# Side-chain requirements of a nanobody directed at a ciliate PH domain

An exposed stretch of β-strand poses a mixed chemical problem. Its backbone needs well-aligned hydrogen-bond partners, while the side chains around it may be charged, polar or hydrophobic within a short distance of one another. The site studied here, on a PH domain-containing protein from Intramacronucleata, combined strand residues of all these kinds with parts of a loop and a helix.

Target sequence: MIMKEGWIFKRSRYLQQWKKRYAVLTKDHLLTFREKGTYINPTEAIKMDVCSTVKSSDDEINKEFSFKLDIAGTTFFFYAESYEEKEGWIGALGRSMIKPSIMIDEAFDNEYM

Starting nanobody (VHH): QVQLQESGGGLVQAGGSLRLSCAASGSTFGINSMGWYRQAPGKEREQVAGILDDVIAIYADSVKGRFTISRDNDTVYLQMNSLKPEDTAVYYCAASRGATFSLNMEYDYWGQGTQVTVSS

Here is the predicted structure of the unmutated complex.
């Protein structure tokens, strides 16, 4: 169910200030929280099925270990504590954007379709 | 065009409960979020609860543990328990097509409001 979780920094939309958030990625949503381990009442949620891109933004915003999500004309910026964590987040977010459209295994198709 | 119609408001004694409903009609395809705001006289409008899809709920600190938001298709509900006089306000239903979700975000569509009055 959880694809990746951990502390990241998310840039606020109005003041463009970096806020530390506990992020939880599922296949459907990216959730952010003020506290680790509660999994309730997030500060924000983002639908992953409408995200268009995830990629590095170090040079774009001059912030080390940063990355961005583009969602229906809105861009969200984050940074991680290390290069390894940044790449882990980009990979996990990229995987959550890939939705199965066709089942190739005939056995599964016959059982549920 | 989306129309939102609230119902369920009224007068209740402190400690009591009310359940608000809001039905969306019109071009409702693609509504991702629905929520409830309130505005008391002389105060700014504030969001008390919101729900993304039908599973991710958020609440203002002032109502956590007392209010529960839920959604069934194009209808959103607010169960309000342990009501206090400070909960007295006009409650507004709101809806958004946006893909992101946070407390006090901007909403695209608004209802006309329903009065909730909590007497001491």
């Amino acid at each position: 169910m959880i694809m990746k979780e951990g502390w990241i920094f998310k840039r606020s939309r109005y003041l463009q200030q970096w806020k530390k958030r506990y992020a939880v990625l599922t296949k459907d949503h990216l959730l952010t929280f003020r506290e680790k381990g509660t999994y309730i009442n997030p500060t924000e949620a983002i639908k992953m099925d409408v995200c268009s891109t995830v990629k590095s933004s170090d040079d774009e915003i001059n912030k080390e270990f940063s990355f961005k999500l583009d969602i229906a004309g809105t861009t969200f910026f984050f940074y991680a504590e290390s290069y390894e964590e940044k790449e882990g987040w980009i990979g996990a977010l990229g995987r959550s954007m890939i939705k199965p459209s066709i089942m190739i295994d005939e056995a599964f198709d016959n059982e549920y379709m | 065009q989306v129309q939102l119609q609230e119902s369920g408001g009224g007068l209740v004694q402190a400690g009591g409960s009310l359940r608000l409903s809001c039905a969306a009609s019109g071009s409702t395809f693609g509504i991702n979020s629905m929520g409830w705001y309130r505005q008391a006289p002389g105060k700014e409008r504030e969001q008390v609860a919101g729900i993304l899809d039908d599973v991710i709920a958020i609440y203002a600190d002032s109502v956590k543990g007392r209010f529960t938001i839920s959604r069934d298709n194009d209808t959103v509900y607010l169960q309000m328990n342990s009501l206090k006089p400070e909960d007295t306000a006009v409650y507004y239903c709101a809806a958004s097509r946006g893909a992101t979700f946070s407390l006090n975000m901007e909403y695209d569509y608004w209802g006309q409001g329903t009065q909730v009055t909590v007497s001491s």

Every structure and every effect on binding described here came from computation, and none was measured experimentally. Residues are numbered sequentially along each chain, without an antibody numbering scheme, and belong to the nanobody unless identified as the target's.

In the starting model, Leu52, Ile56 and Ile58 of CDR2 covered a surface that included target His29, Leu31 and Pro42, while Asp53 formed a salt bridge with target Lys47. In CDR3, Ala99 and Phe101 made main-chain hydrogen bonds with target Lys47 and Ala45, respectively. Each design was compared with the template, the best sequence up to that point.

(1) A99G ranked higher than the starting nanobody and became the template. Gly99 kept the main-chain hydrogen bond to target Lys47 but gave up alanine's contact with target Val50. Lost packing does not explain a gain, though glycine's conformational freedom may have let CDR3 meet the strand with less strain.

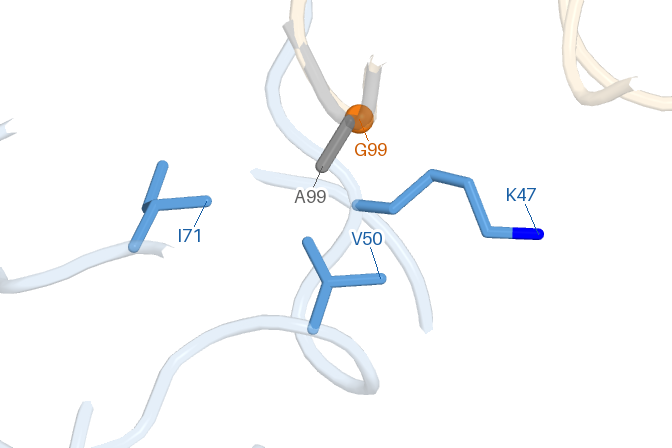
A99G beside target Lys47, Val50 and Ile71, with the old side chain in gray, the new residue in orange and the target's residues in blue. In every panel, a dashed line is a polar contact in that particular model; the text counts only contacts that most of the models share.

(2) With I56Y, the modelled interaction became much weaker. In CDR2, Ile56 had rested against target His29, Leu31 and Pro42. Tyrosine no longer touched the proline, and Asn32 in CDR1 lost its hydrogen bond to target Lys47. The long, flat ring probably fitted poorly where a compact branched chain had sat.

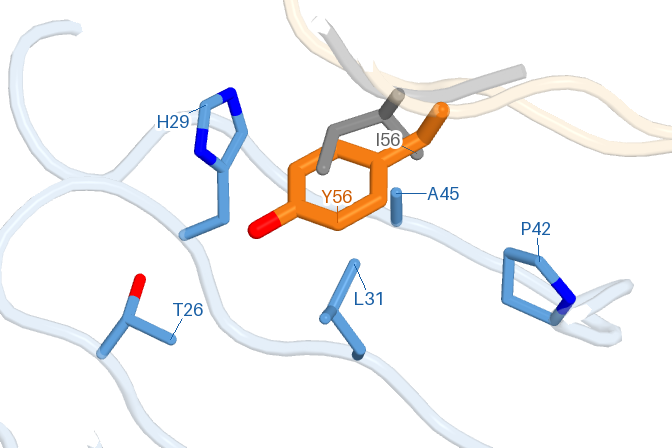
I56Y with target His29, Leu31 and Pro42.

(3) The CDR3 mutation S102N ranked lower. Asparagine preserved serine's packing against target Glu44 and added a hydrogen bond to it, so the contacts did not account for the decline. In general, an exposed hydrogen bond need not repay the cost of displacing water.

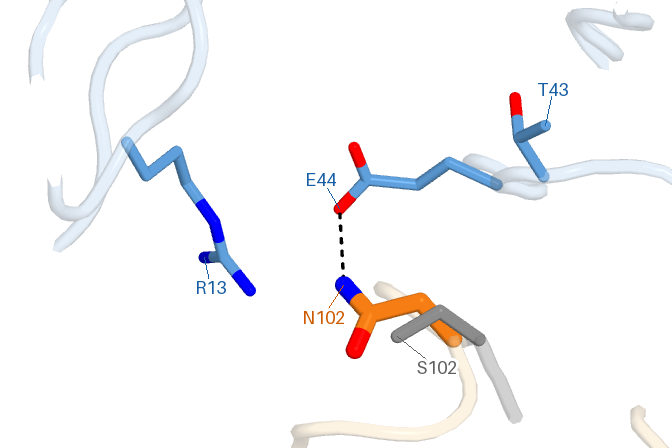
S102N near target Arg13, Thr43 and Glu44.

(4) I58N ranked far below the template. Hydrophobic contact between this CDR2 residue and target Pro42 gave way to a hydrogen bond with the proline's backbone and contact with target Asn41, while Thr100 gained contact with target Ile46. These additions apparently could not replace a nonpolar side chain over the proline ring.

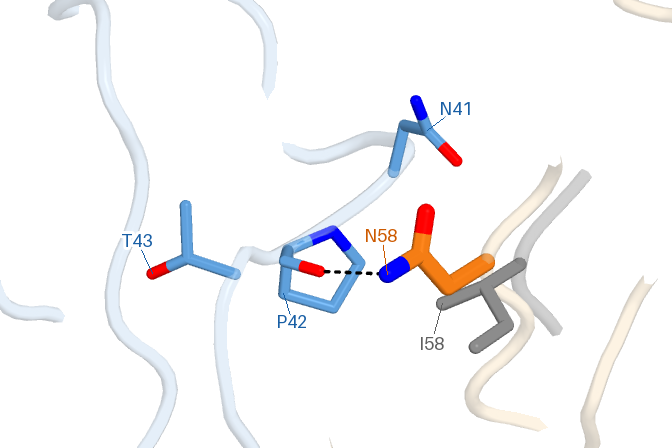
I58N alongside target Asn41, Pro42 and Thr43.

(5) I56A greatly weakened the modelled interaction. Alanine kept none of isoleucine's packing against target His29, Leu31 and Pro42, and framework Lys64 lost contact with target Asn41. Together with the tyrosine result, this suggested that the patch needed to be filled by a side chain of matching size and shape.

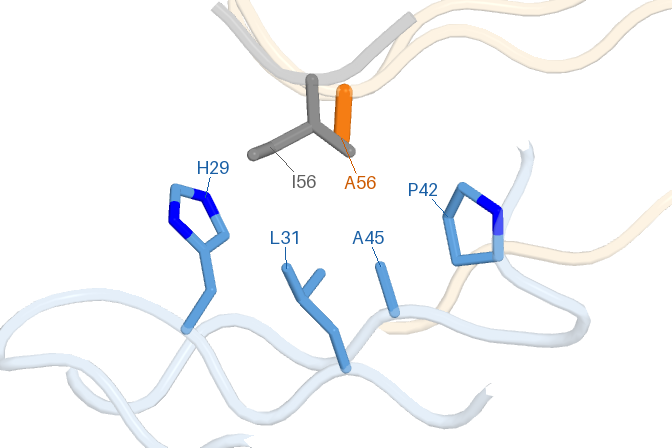
I56A with target His29, Leu31, Pro42 and Ala45.

(6) F29S left the ranking essentially unchanged and was not retained. Neither side chain at this CDR1 position engaged the target consistently. Elsewhere, Asp53 gained packing against target His29, Asn32 lost its hydrogen bond to target Lys47, and Lys64 left target Asn41, changes that were evidently minor or offsetting.

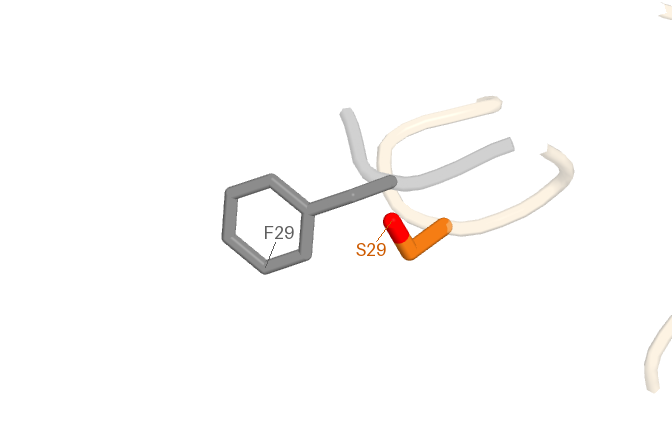
F29S, with no target residue near enough to be drawn.

(7) The double mutation V55Q/F101W ranked much lower. In CDR2, Val55 had only grazed target His29, and glutamine remained peripheral. Trp101 kept the main-chain bond to target Ala45 but lost phenylalanine's packing there, although Ile58 gained contact with target Asn41 and Thr100 with target Ile46. The indole may have been too bulky, but neither mutation was tested alone.

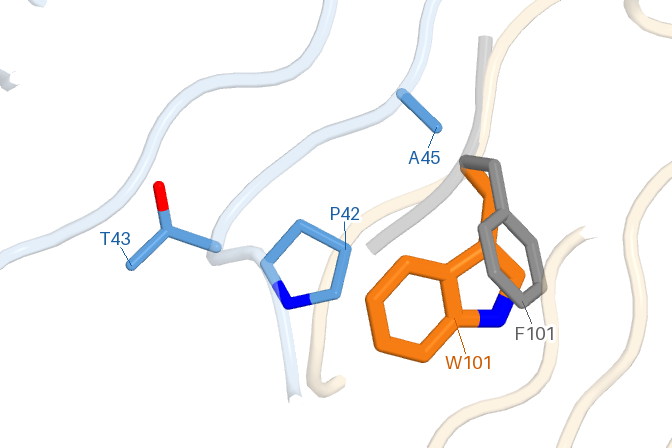
F101W near target Pro42, Thr43 and Ala45.

(8) For G99H/S102G, the modelled interaction was far weaker. In the template, Gly99 had bonded to the backbone of target Lys47 and Ser102 had touched target Glu44. The mutant could not be placed reliably, so crowding by histidine and loosening of CDR3 by the new glycine remained conjectures.

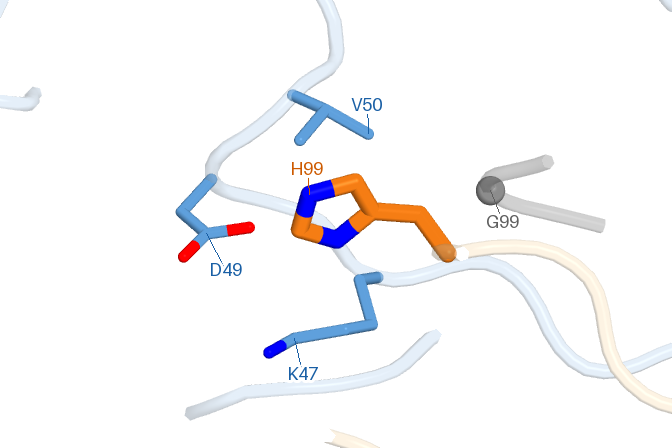
G99H with target Lys47, Asp49 and Val50.

(9) I56L/S102Y ranked lower. Leu56 retained contact with target Pro42 but lost target His29 and Leu31. Tyr102 still touched target Glu44, and it also reached target Arg13 and hydrogen-bonded to target Tyr14. The packing lost by leucine hinted that isoleucine's branching mattered, although the paired mutation prevented a firm attribution.

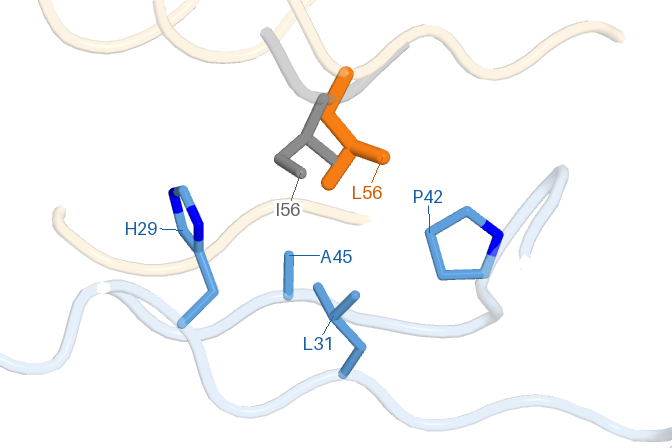
I56L beside target His29, Leu31 and Pro42.

(10) L52I placed the design far lower in the ranking. Leu52 in CDR2 had lain against target His29 and Lys47, and no dependable binding geometry emerged for its isomer. Since both residues are similarly hydrophobic, moving the branch nearer the backbone probably spoiled the fit.

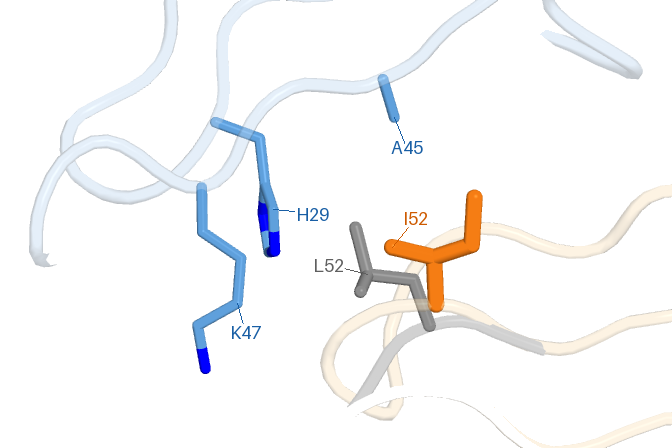
L52I, superimposed on the template's pose, with target His29, Ala45 and Lys47.

(11) With F101L, the modelled interaction became stronger, and the mutation joined A99G in the template. Leu101 preserved the main-chain bond to target Ala45 without phenylalanine's packing on that residue, and Lys64 lost contact with target Asn41. The contacts offered no direct explanation, but a smaller aliphatic chain may have been easier to accommodate beside the strand.

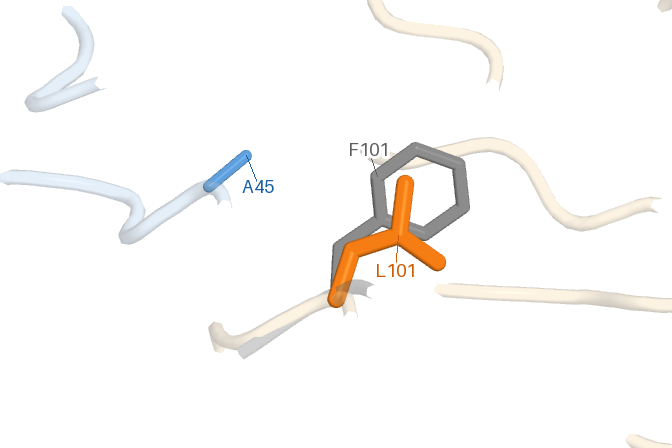
F101L next to target Ala45.

(12) Y59Q/S102N ranked higher, and both mutations were carried forward. Gln59 in CDR2 kept the backbone hydrogen bond that tyrosine had made to target Asn41, while Asn102 again added a hydrogen bond to target Glu44. S102N alone had ranked lower in design 3, so the gain could have reflected Gln59, the new neighbour Leu101 altering the effect of Asn102, or a combination.

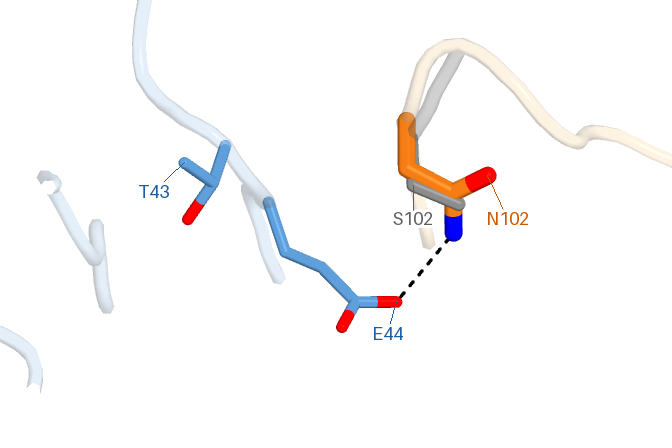
S102N with target Thr43 and Glu44.

(13) N32Y/D53Q weakened the modelled interaction. Tyr32 stayed against target Lys47 and extended to target Val50. Gln53 kept the hydrogen bond to target His29 but, being neutral, lost the salt bridge to target Lys47, and Leu52 lost contact with both of those residues. Either the missing charge or the disturbed packing could have been responsible.

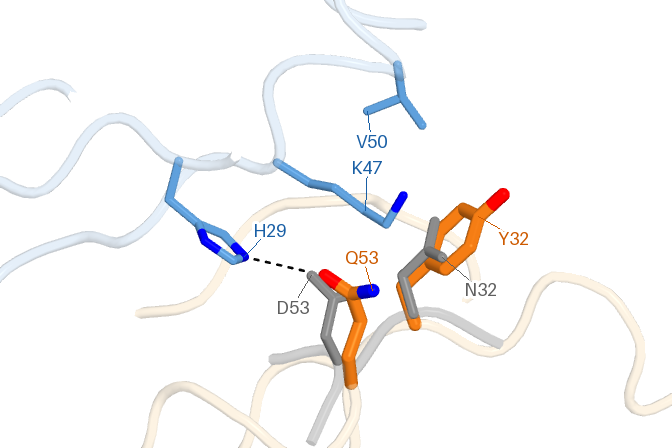
N32Y/D53Q near target His29, Lys47 and Val50.

(14) L101Y ranked far lower. Leucine had supported a main-chain bond to target Ala45, whereas the tyrosine design had no trustworthy modelled position. The result was consistent with the phenylalanine and tryptophan designs in suggesting that aromatic rings suited this part of CDR3 less well than leucine.

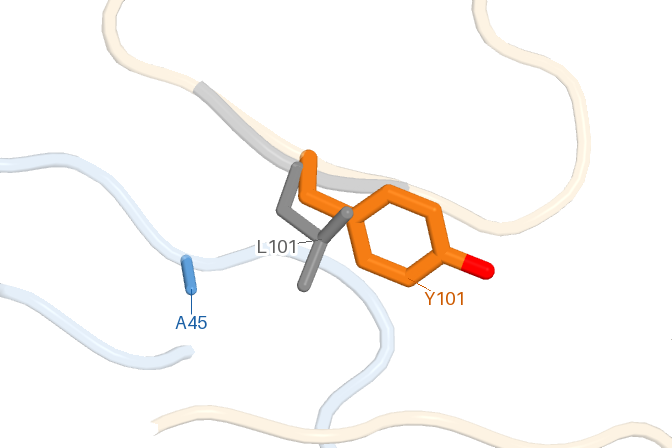
L101Y beside target Ala45.

(15) The N32Y/A57L design ranked below the template. Tyr32 again reached target Val50. Whereas Ala57 in CDR2 had scarcely met the target, Leu57 packed against target Leu31 and Pro42 and made a main-chain bond with target Asn41. However, Ile56 lost target His29 and Leu31, and Leu52 lost target Lys47, so the new contacts seemed to displace more valuable ones.

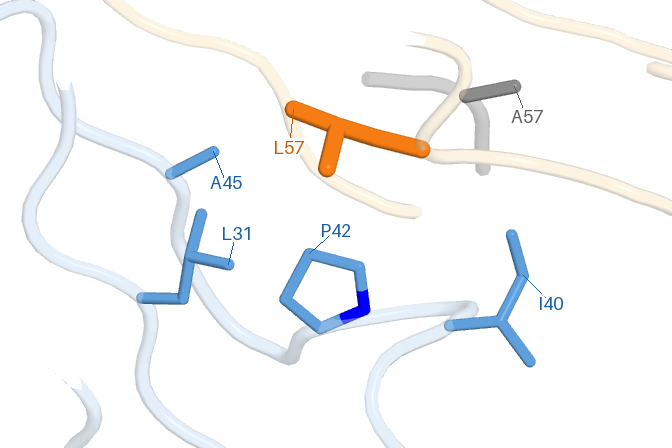
A57L with target Leu31, Ile40, Pro42 and Ala45.

(16) L101H/N102G made the modelled interaction much weaker. The original residues had hydrogen-bonded to the backbone of target Ala45 and to target Glu44, respectively, but the new complex was too uncertain for contacts to be assigned. A polar ring at 101 or the absence of a side chain at 102 might have unsettled CDR3.

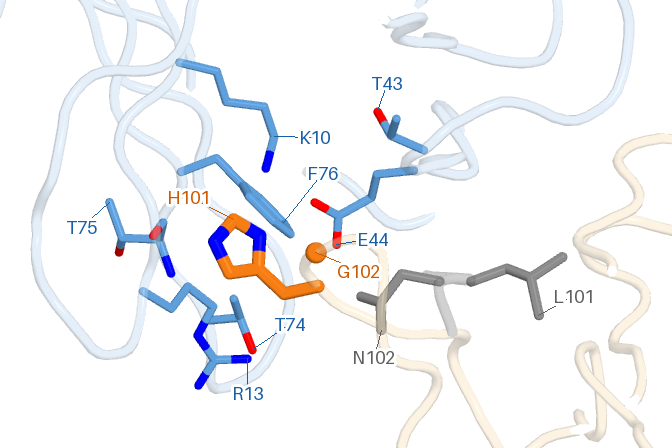
L101H/N102G, superimposed on the template's pose, with target residues including Thr43, Glu44 and Phe76.

(17) D53E/G99D ranked much lower. Asp53 and Gly99 had both engaged target Lys47, through a salt bridge and a main-chain bond, respectively, and the mutant gave no reliable arrangement. Additional negative charge near the lysine was thus insufficient, perhaps because glutamate was too long or aspartate restricted the loop.

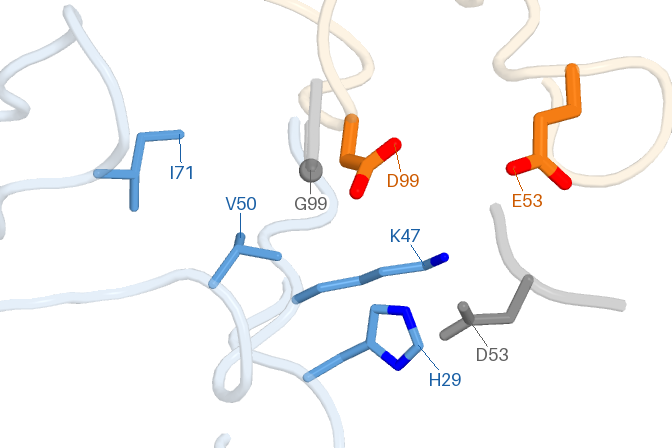
D53E/G99D near target His29, Lys47, Val50 and Ile71.

(18) N102K ranked about level with the template and was not adopted. Lysine stayed against target Glu44 but lost asparagine's hydrogen bond and formed no salt bridge, despite its complementary charge. That hydrogen bond therefore appeared dispensable.

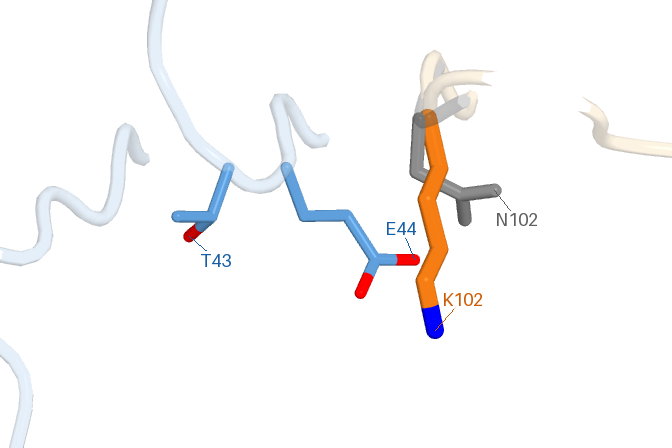
N102K alongside target Thr43 and Glu44.

The best overall was design 12, carrying Y59Q/A99G/F101L/S102N. It ranked far higher than the starting nanobody, and its interface was predicted with confidence.

Final sequence: QVQLQESGGGLVQAGGSLRLSCAASGSTFGINSMGWYRQAPGKEREQVAGILDDVIAIQADSVKGRFTISRDNDTVYLQMNSLKPEDTAVYYCAASRGGTLNLNMEYDYWGQGTQVTVSS

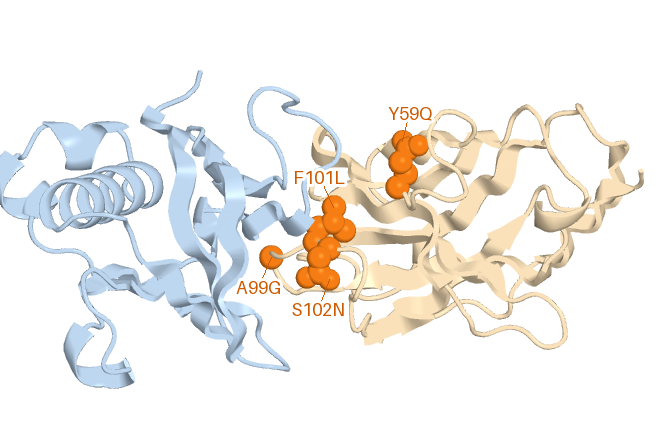
The final complex, with the target in pale blue, the nanobody in pale orange and the side chains that differ from the start as orange spheres.

Against this target, the predictions favored a closely fitted aliphatic surface in CDR2: Leu52 against target His29 and Lys47, Ile56 over target His29, Leu31 and Pro42, and Ile58 on target Pro42. They also favored keeping the short, acidic Asp53 for target His29 and Lys47, although it was only replaced in double mutants. In CDR3, they favored main-chain pairing with target Lys47 and Ala45, supported by glycine at 99 and leucine at 101, with Thr100 resting on target Phe76. Gln59 and Asn102 were favored as a pair, and lysine served about equally at 102. The changes to avoid, by these predictions, were aromatic rings at 101, a polar replacement at 58, altered size or branching at 52 and 56, and added contacts that came at the expense of the existing CDR2 packing.